User: How does a small helical binder grip a long helical surface where greasy side chains lie among charged ones? The target is a bacterial MucB/RseB N-terminal domain-containing protein, possibly just one domain of it, and the binder has 82 residues.

Target: MGKIDYQALREAAQNYQSTLAWYQATPDSPNAERDCDAALAAFKRHIRHREADIIADLLDGLEEAKSQLNEQREYYEGVISDGSKRIAELEAREVQLPTRYDLRYGHPINADERHVMIPKENGSWLYLIDLEHALRVAGIRIKGE

Starting binder: GKKKRRLFLLILKILQKEPKELMKELKELMARALYFSKGGKDSPGAKKPFAPLAPKVSQLFSQINLLIIYFVAEFEKEDKKK

Reply: It has to cover the nonpolar patches while leaving charged groups with either water or a partner. Binder helix 1 runs along the target from A52 to S84, a loop sets binder F50 against target Q72 and Y75, and helix 2 comes back past target L58 to F43 and Y16. Every structure and binding outcome here is a prediction from modeled interfaces, not a measurement.

User: What does A33L do in binder helix 1?

Reply: Computed binding goes down. Alanine already rests against target Y76, and leucine finds no additional partner, while binder L15 and L26 lose their contacts with target L59 and L69. The extra bulk may nudge the helix away. The starting design remains the current lead.

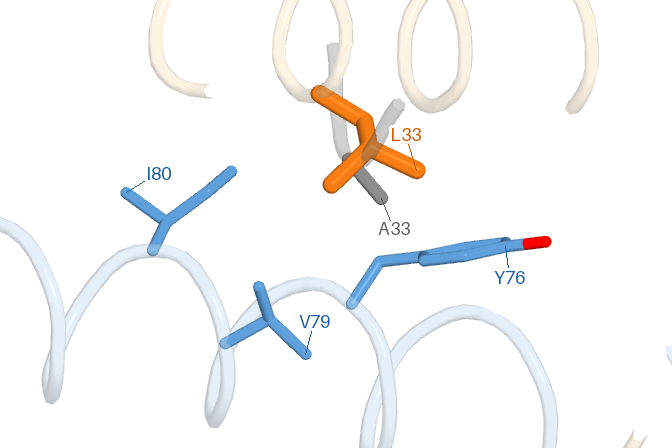
A33L beside target Y76, V79 and I80, with the old side chain gray, the new one orange and target residues blue. Here and below, any dashes link polar atoms that lie close in one sampled model; some don't hold up in repeat predictions, and the text doesn't count them.

User: And L60V, in helix 2?

Reply: This mutant scores below the current lead and is dropped. Leucine lies over target G61, and valine touches both G61 and L62, but several helix 1 contacts rearrange. Glycine leaves a hollow that the longer leucine may fill better, and valine is also less comfortable in a helix.

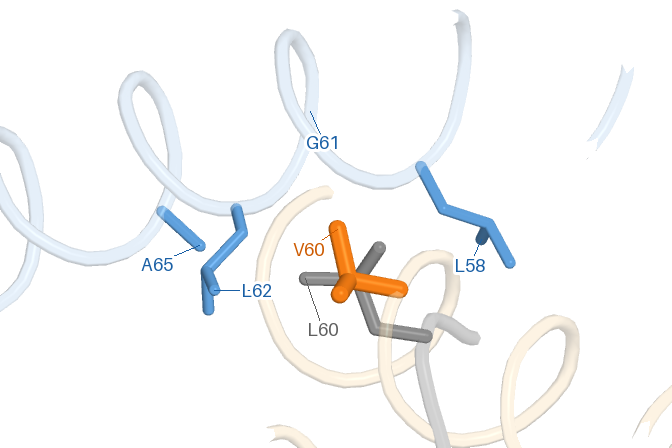
L60V with target L58, G61, L62 and A65.

User: What about I64V, on the same helix?

Reply: Computed binding stays about level, so the substitution is not kept. Both side chains only graze target L58, which suggests that the methyl group removed contributes little.

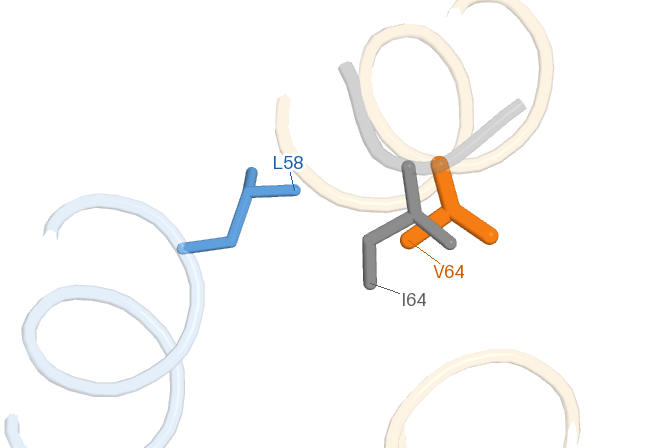
I64V next to target L58.

User: How does L29F fare in helix 1?

Reply: It is predicted to impair binding, and leucine stays. Leucine sits against target R73 and Y76, whereas phenylalanine keeps only R73, and binder F50 loses target Y75. A rigid ring may be awkward to seat here.

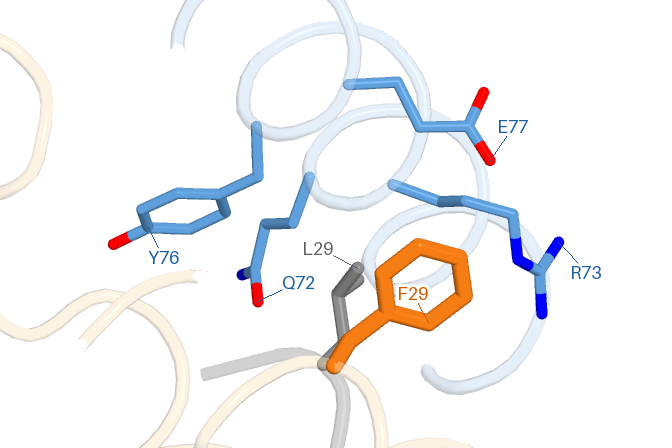
L29F among target Q72, R73, Y76 and E77.

User: What happens with F71L in helix 2?

Reply: Computed binding goes down sharply, and the mutant is set aside. Phenylalanine lies against target E51 and I55, but with leucine the model cannot place the binder reliably. The broad ring probably covers I55 and the carbon stretch of E51 in a way that leucine cannot.

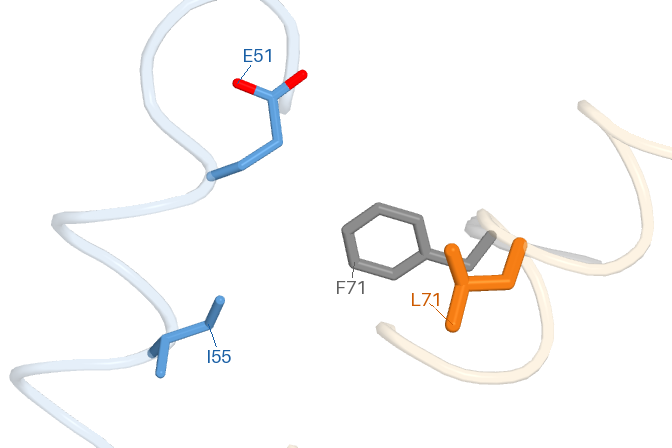
F71L with target E51 and I55.

User: Back at binder position 29, what about L29M?

Reply: It scores about the same as the current lead, which stands. Methionine keeps target R73 and trades Y76 for L69. Phenylalanine also gives up Y76, so that loss alone cannot explain its result. More likely, this spot accommodates an aliphatic or flexible chain better than a ring.

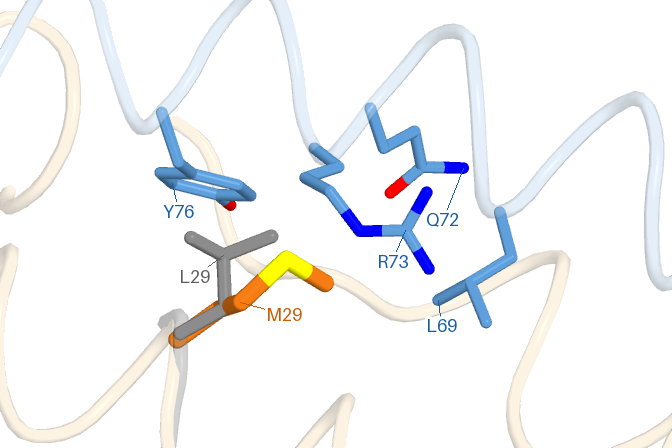
L29M among target L69, Q72, R73 and Y76.

User: What does Q63E do in helix 2?

Reply: It is predicted to impair binding severely and is not kept. Glutamine nestles against target Y6 and L58, while the glutamate mutant has no dependable bound arrangement. The two are nearly the same shape, so the likely cost is pulling a carboxylate out of water against those side chains.

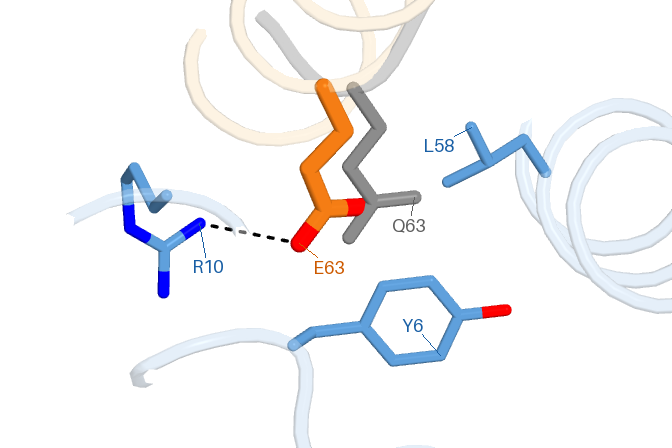
Q63E near target Y6, R10 and L58.

User: And A73Q, further along that helix?

Reply: This mutant scores far below the current lead, so alanine stays. Its methyl group just brushes target Y16, L40 and K44, and with glutamine no trustworthy complex emerges. There may be too little room for a longer polar chain, so light contact need not mean free space.

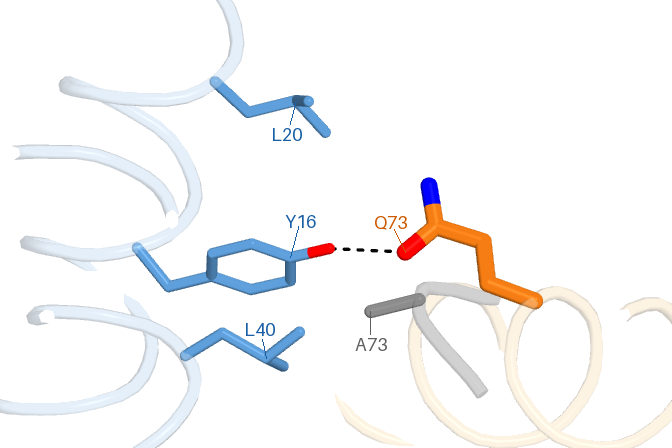
A73Q facing target Y16, L20 and L40.

User: How about Q63R?

Reply: Computed binding goes up, and this mutant becomes the current lead. Arginine meets the same target Y6 and L58 as glutamine and forms no salt bridge. Its long chain may cover them while holding its charge out toward water. Binder P19, L22 and L26 also gain contacts with target L62, A65 and Q72, though L29 loses Y76, so the cause may not be purely local.

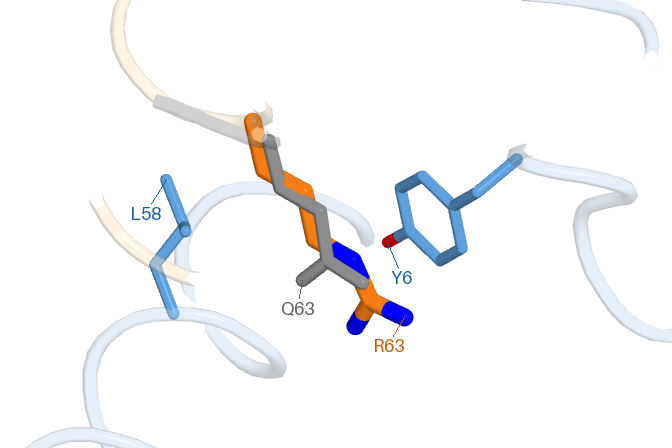
Q63R against target Y6 and L58.

User: What if R32Q in helix 1 comes together with I64F and L66I in helix 2?

Reply: The combination is predicted to improve binding, and all three are carried forward with R63. Binder position 32 shifts from target I80 to Y76. F64 sits on target L58, as I64 does in the preceding lead. I66 retains leucine's contacts with target L9 and R10 and adds A13 and F43, while binder L7 and I11 pick up target I55. Fuller nonpolar coverage is a plausible reason, but no single substitution can take the credit.

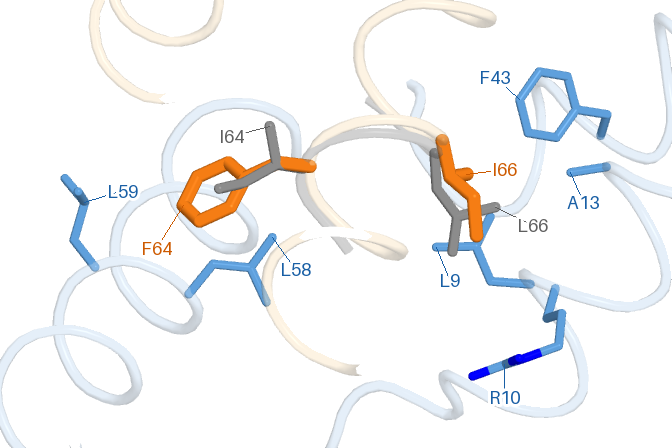
L66I and I64F with target L9, R10, A13, F43, L58 and L59.

User: What does G1S do at the binder's N-terminus?

Reply: Computed binding is essentially unchanged, and glycine stays. Neither residue makes lasting contact with the target, so the added hydroxyl has no evident partner there.

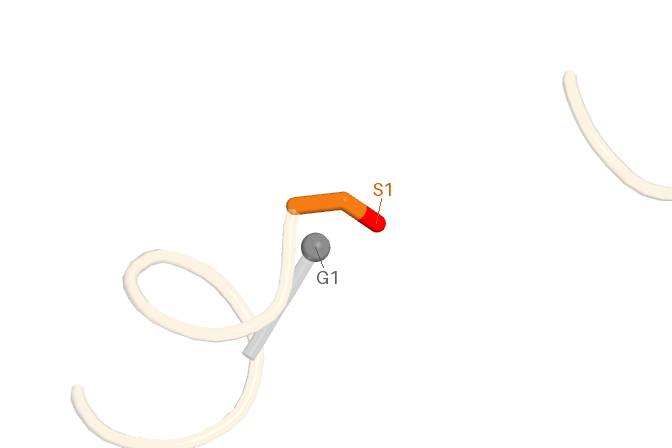
G1S, with no target residue near enough to be drawn.

User: And F36A, toward the end of helix 1?

Reply: It scores above the current lead and takes its place. Phenylalanine touches target Y76, V79 and I80, while alanine touches only V79, so the contacts do not explain the gain. The ring may be crowding this end of the interface.

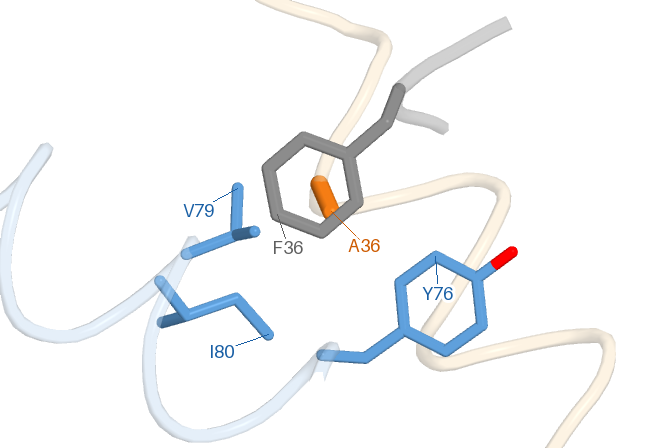
F36A beside target Y76, V79 and I80.

User: What about the charge reversal E18K in helix 1?

Reply: Computed binding goes down steeply, and glutamate is retained. It lies on target L62 and forms a salt bridge with target K66. Lysine holds neither contact, and binder F61 loses L62 too. Swapping an attraction to K66 for a repulsion is the likely cause.

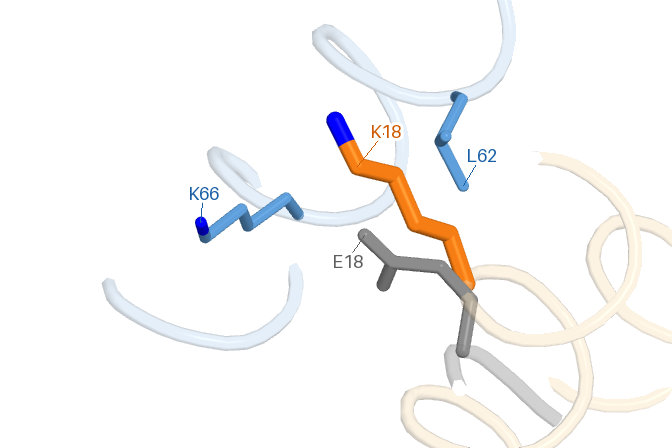
E18K with target L62 and K66.

User: How do Y35I in helix 1, A46T in the loop and K56F in helix 2 do together?

Reply: They are predicted to impair binding greatly, and none is kept. Binder position 35 loses target I80, and T46 skims target Y75 where alanine has no stable partner. F56 spreads over target G61, E64 and A65 but lacks lysine's hydrogen bond to Q68. The binder shifts, with its E25 replacing E18 as the partner of target K66 and its K17 coming near that same positive charge. The blame cannot be divided among the three.

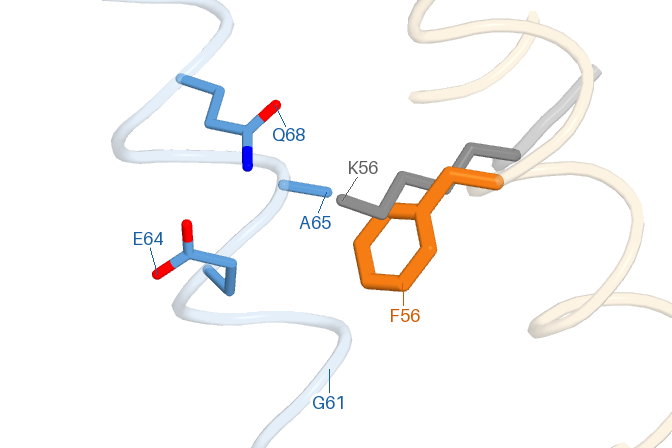
K56F with target G61, E64, A65 and Q68.

User: What about A46T with P55A and F71Y?

Reply: This mutant scores well below the current lead and is discarded. T46 now reaches target Y76, and binder position 55 stays off the target either way. Y71 makes only glancing contact with target E51 and I55, where phenylalanine sits firmly. The binder moves, breaking the bridge from its E18 to target K66. The added hydroxyl is a suspect, given the sensitivity seen with F71L, but it is not tested alone.

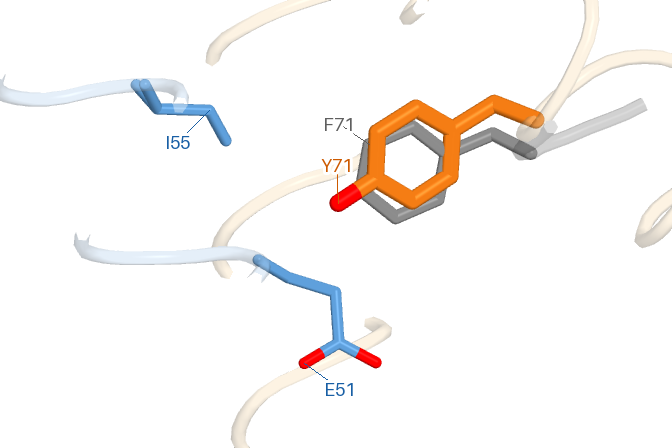
F71Y next to target E51 and I55.

User: What does E74L do in helix 2?

Reply: Computed binding goes down a long way, so glutamate stays. It rests along target K44 and forms salt bridges with both K44 and R48. Leucine keeps the nonpolar contact with K44 but neither bridge, which points to the negative charge as the valuable feature.

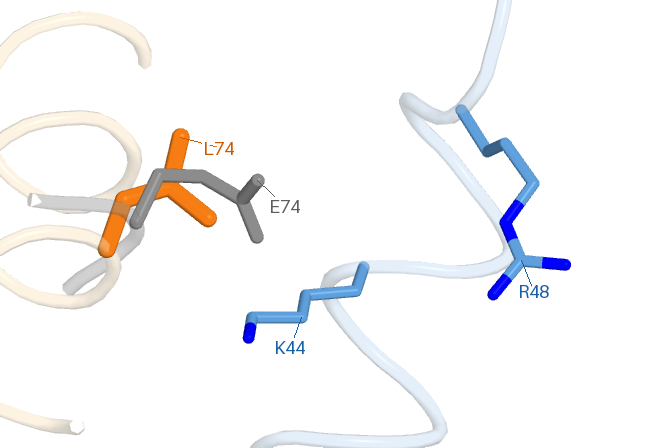
E74L facing target K44 and R48.

User: And R63E, I66V and F71M in combination?

Reply: Together they are predicted to impair binding heavily, and the current lead holds. E63 keeps target Y6 and L58 and even gains a salt bridge with R10, and V66 touches the same residues as isoleucine. M71, however, lets go of target E51 and I55, and binder L7 and I11 lose I55 as well. Both glutamate at 63 and removal of the ring at 71 fare badly in single mutants, so either could contribute here.

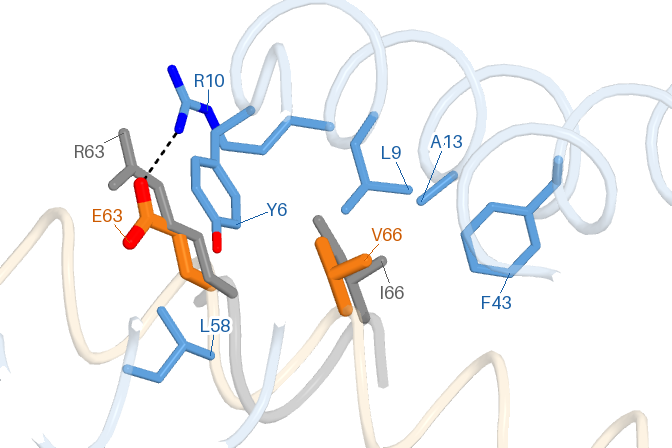
I66V and R63E with target Y6, L9, R10, A13, F43 and L58.

User: What about K56R, L67I and E74Y, all in helix 2?

Reply: The mutant scores far below the current lead and is not adopted. R56 exchanges a hydrogen bond to target Q68 for a salt bridge with E64. I67 keeps target I47 but loses I54, and Y74 loses its hold on K44 and R48. Those missing bridges echo E74L, though the other two substitutions may share responsibility.

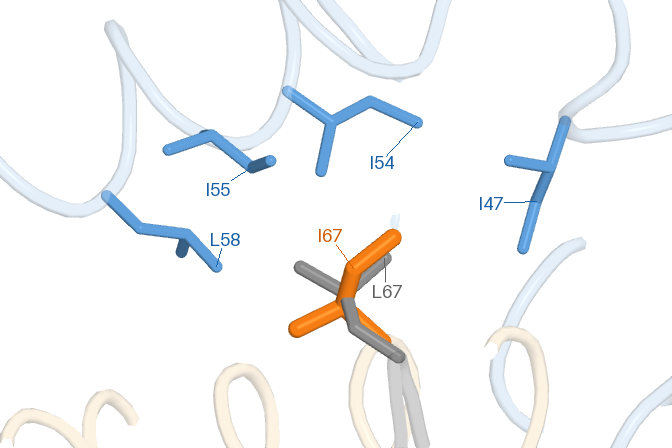
L67I among target I47, I54, I55 and L58.

User: Which design comes out best overall?

Reply: The one carrying R32Q, F36A, Q63R, I64F and L66I. Its computed binding is far above that of the start, and its interface is modeled with confidence.

Final binder: GKKKRRLFLLILKILQKEPKELMKELKELMAQALYASKGGKDSPGAKKPFAPLAPKVSQLFSRFNILIIYFVAEFEKEDKKK

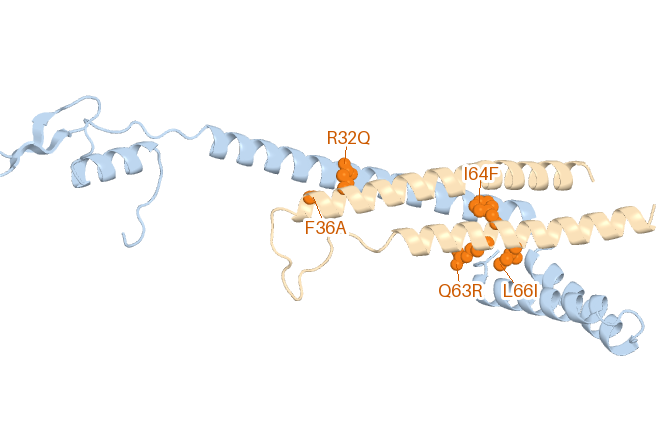
The whole final complex, with the target pale blue, the binder pale orange and side chains that differ from the start as orange spheres.

User: So what does this target want from a binder?

Reply: The predictions favor a long, closely fitted nonpolar strip with two acidic anchors: binder E18 opposite target K66, and binder E74 opposite target K44 and R48.

On binder helix 2, they favor phenylalanine at 71 against target E51 and I55, leucine at 60 over G61, and arginine at 63 against Y6 and L58. Binder F64 and I66 extend the strip over target L58, L9, A13 and F43, though their support comes only as a group with Q32. Binder L67 covers target I47 and I54, and Y70 hydrogen bonds to target E51, but neither is tested alone. On helix 1, leucine or methionine suits position 29, beside target R73.

Alanine is favored at binder positions 33, 36 and 73, where the larger side chains tried all score lower. The other things to avoid are a ring at 29, glutamate at 63, loss of phenylalanine at 71 and removal of either acidic anchor. An extra contact or salt bridge does not by itself raise computed binding, which seems to depend on each side chain fitting without unseating the rest.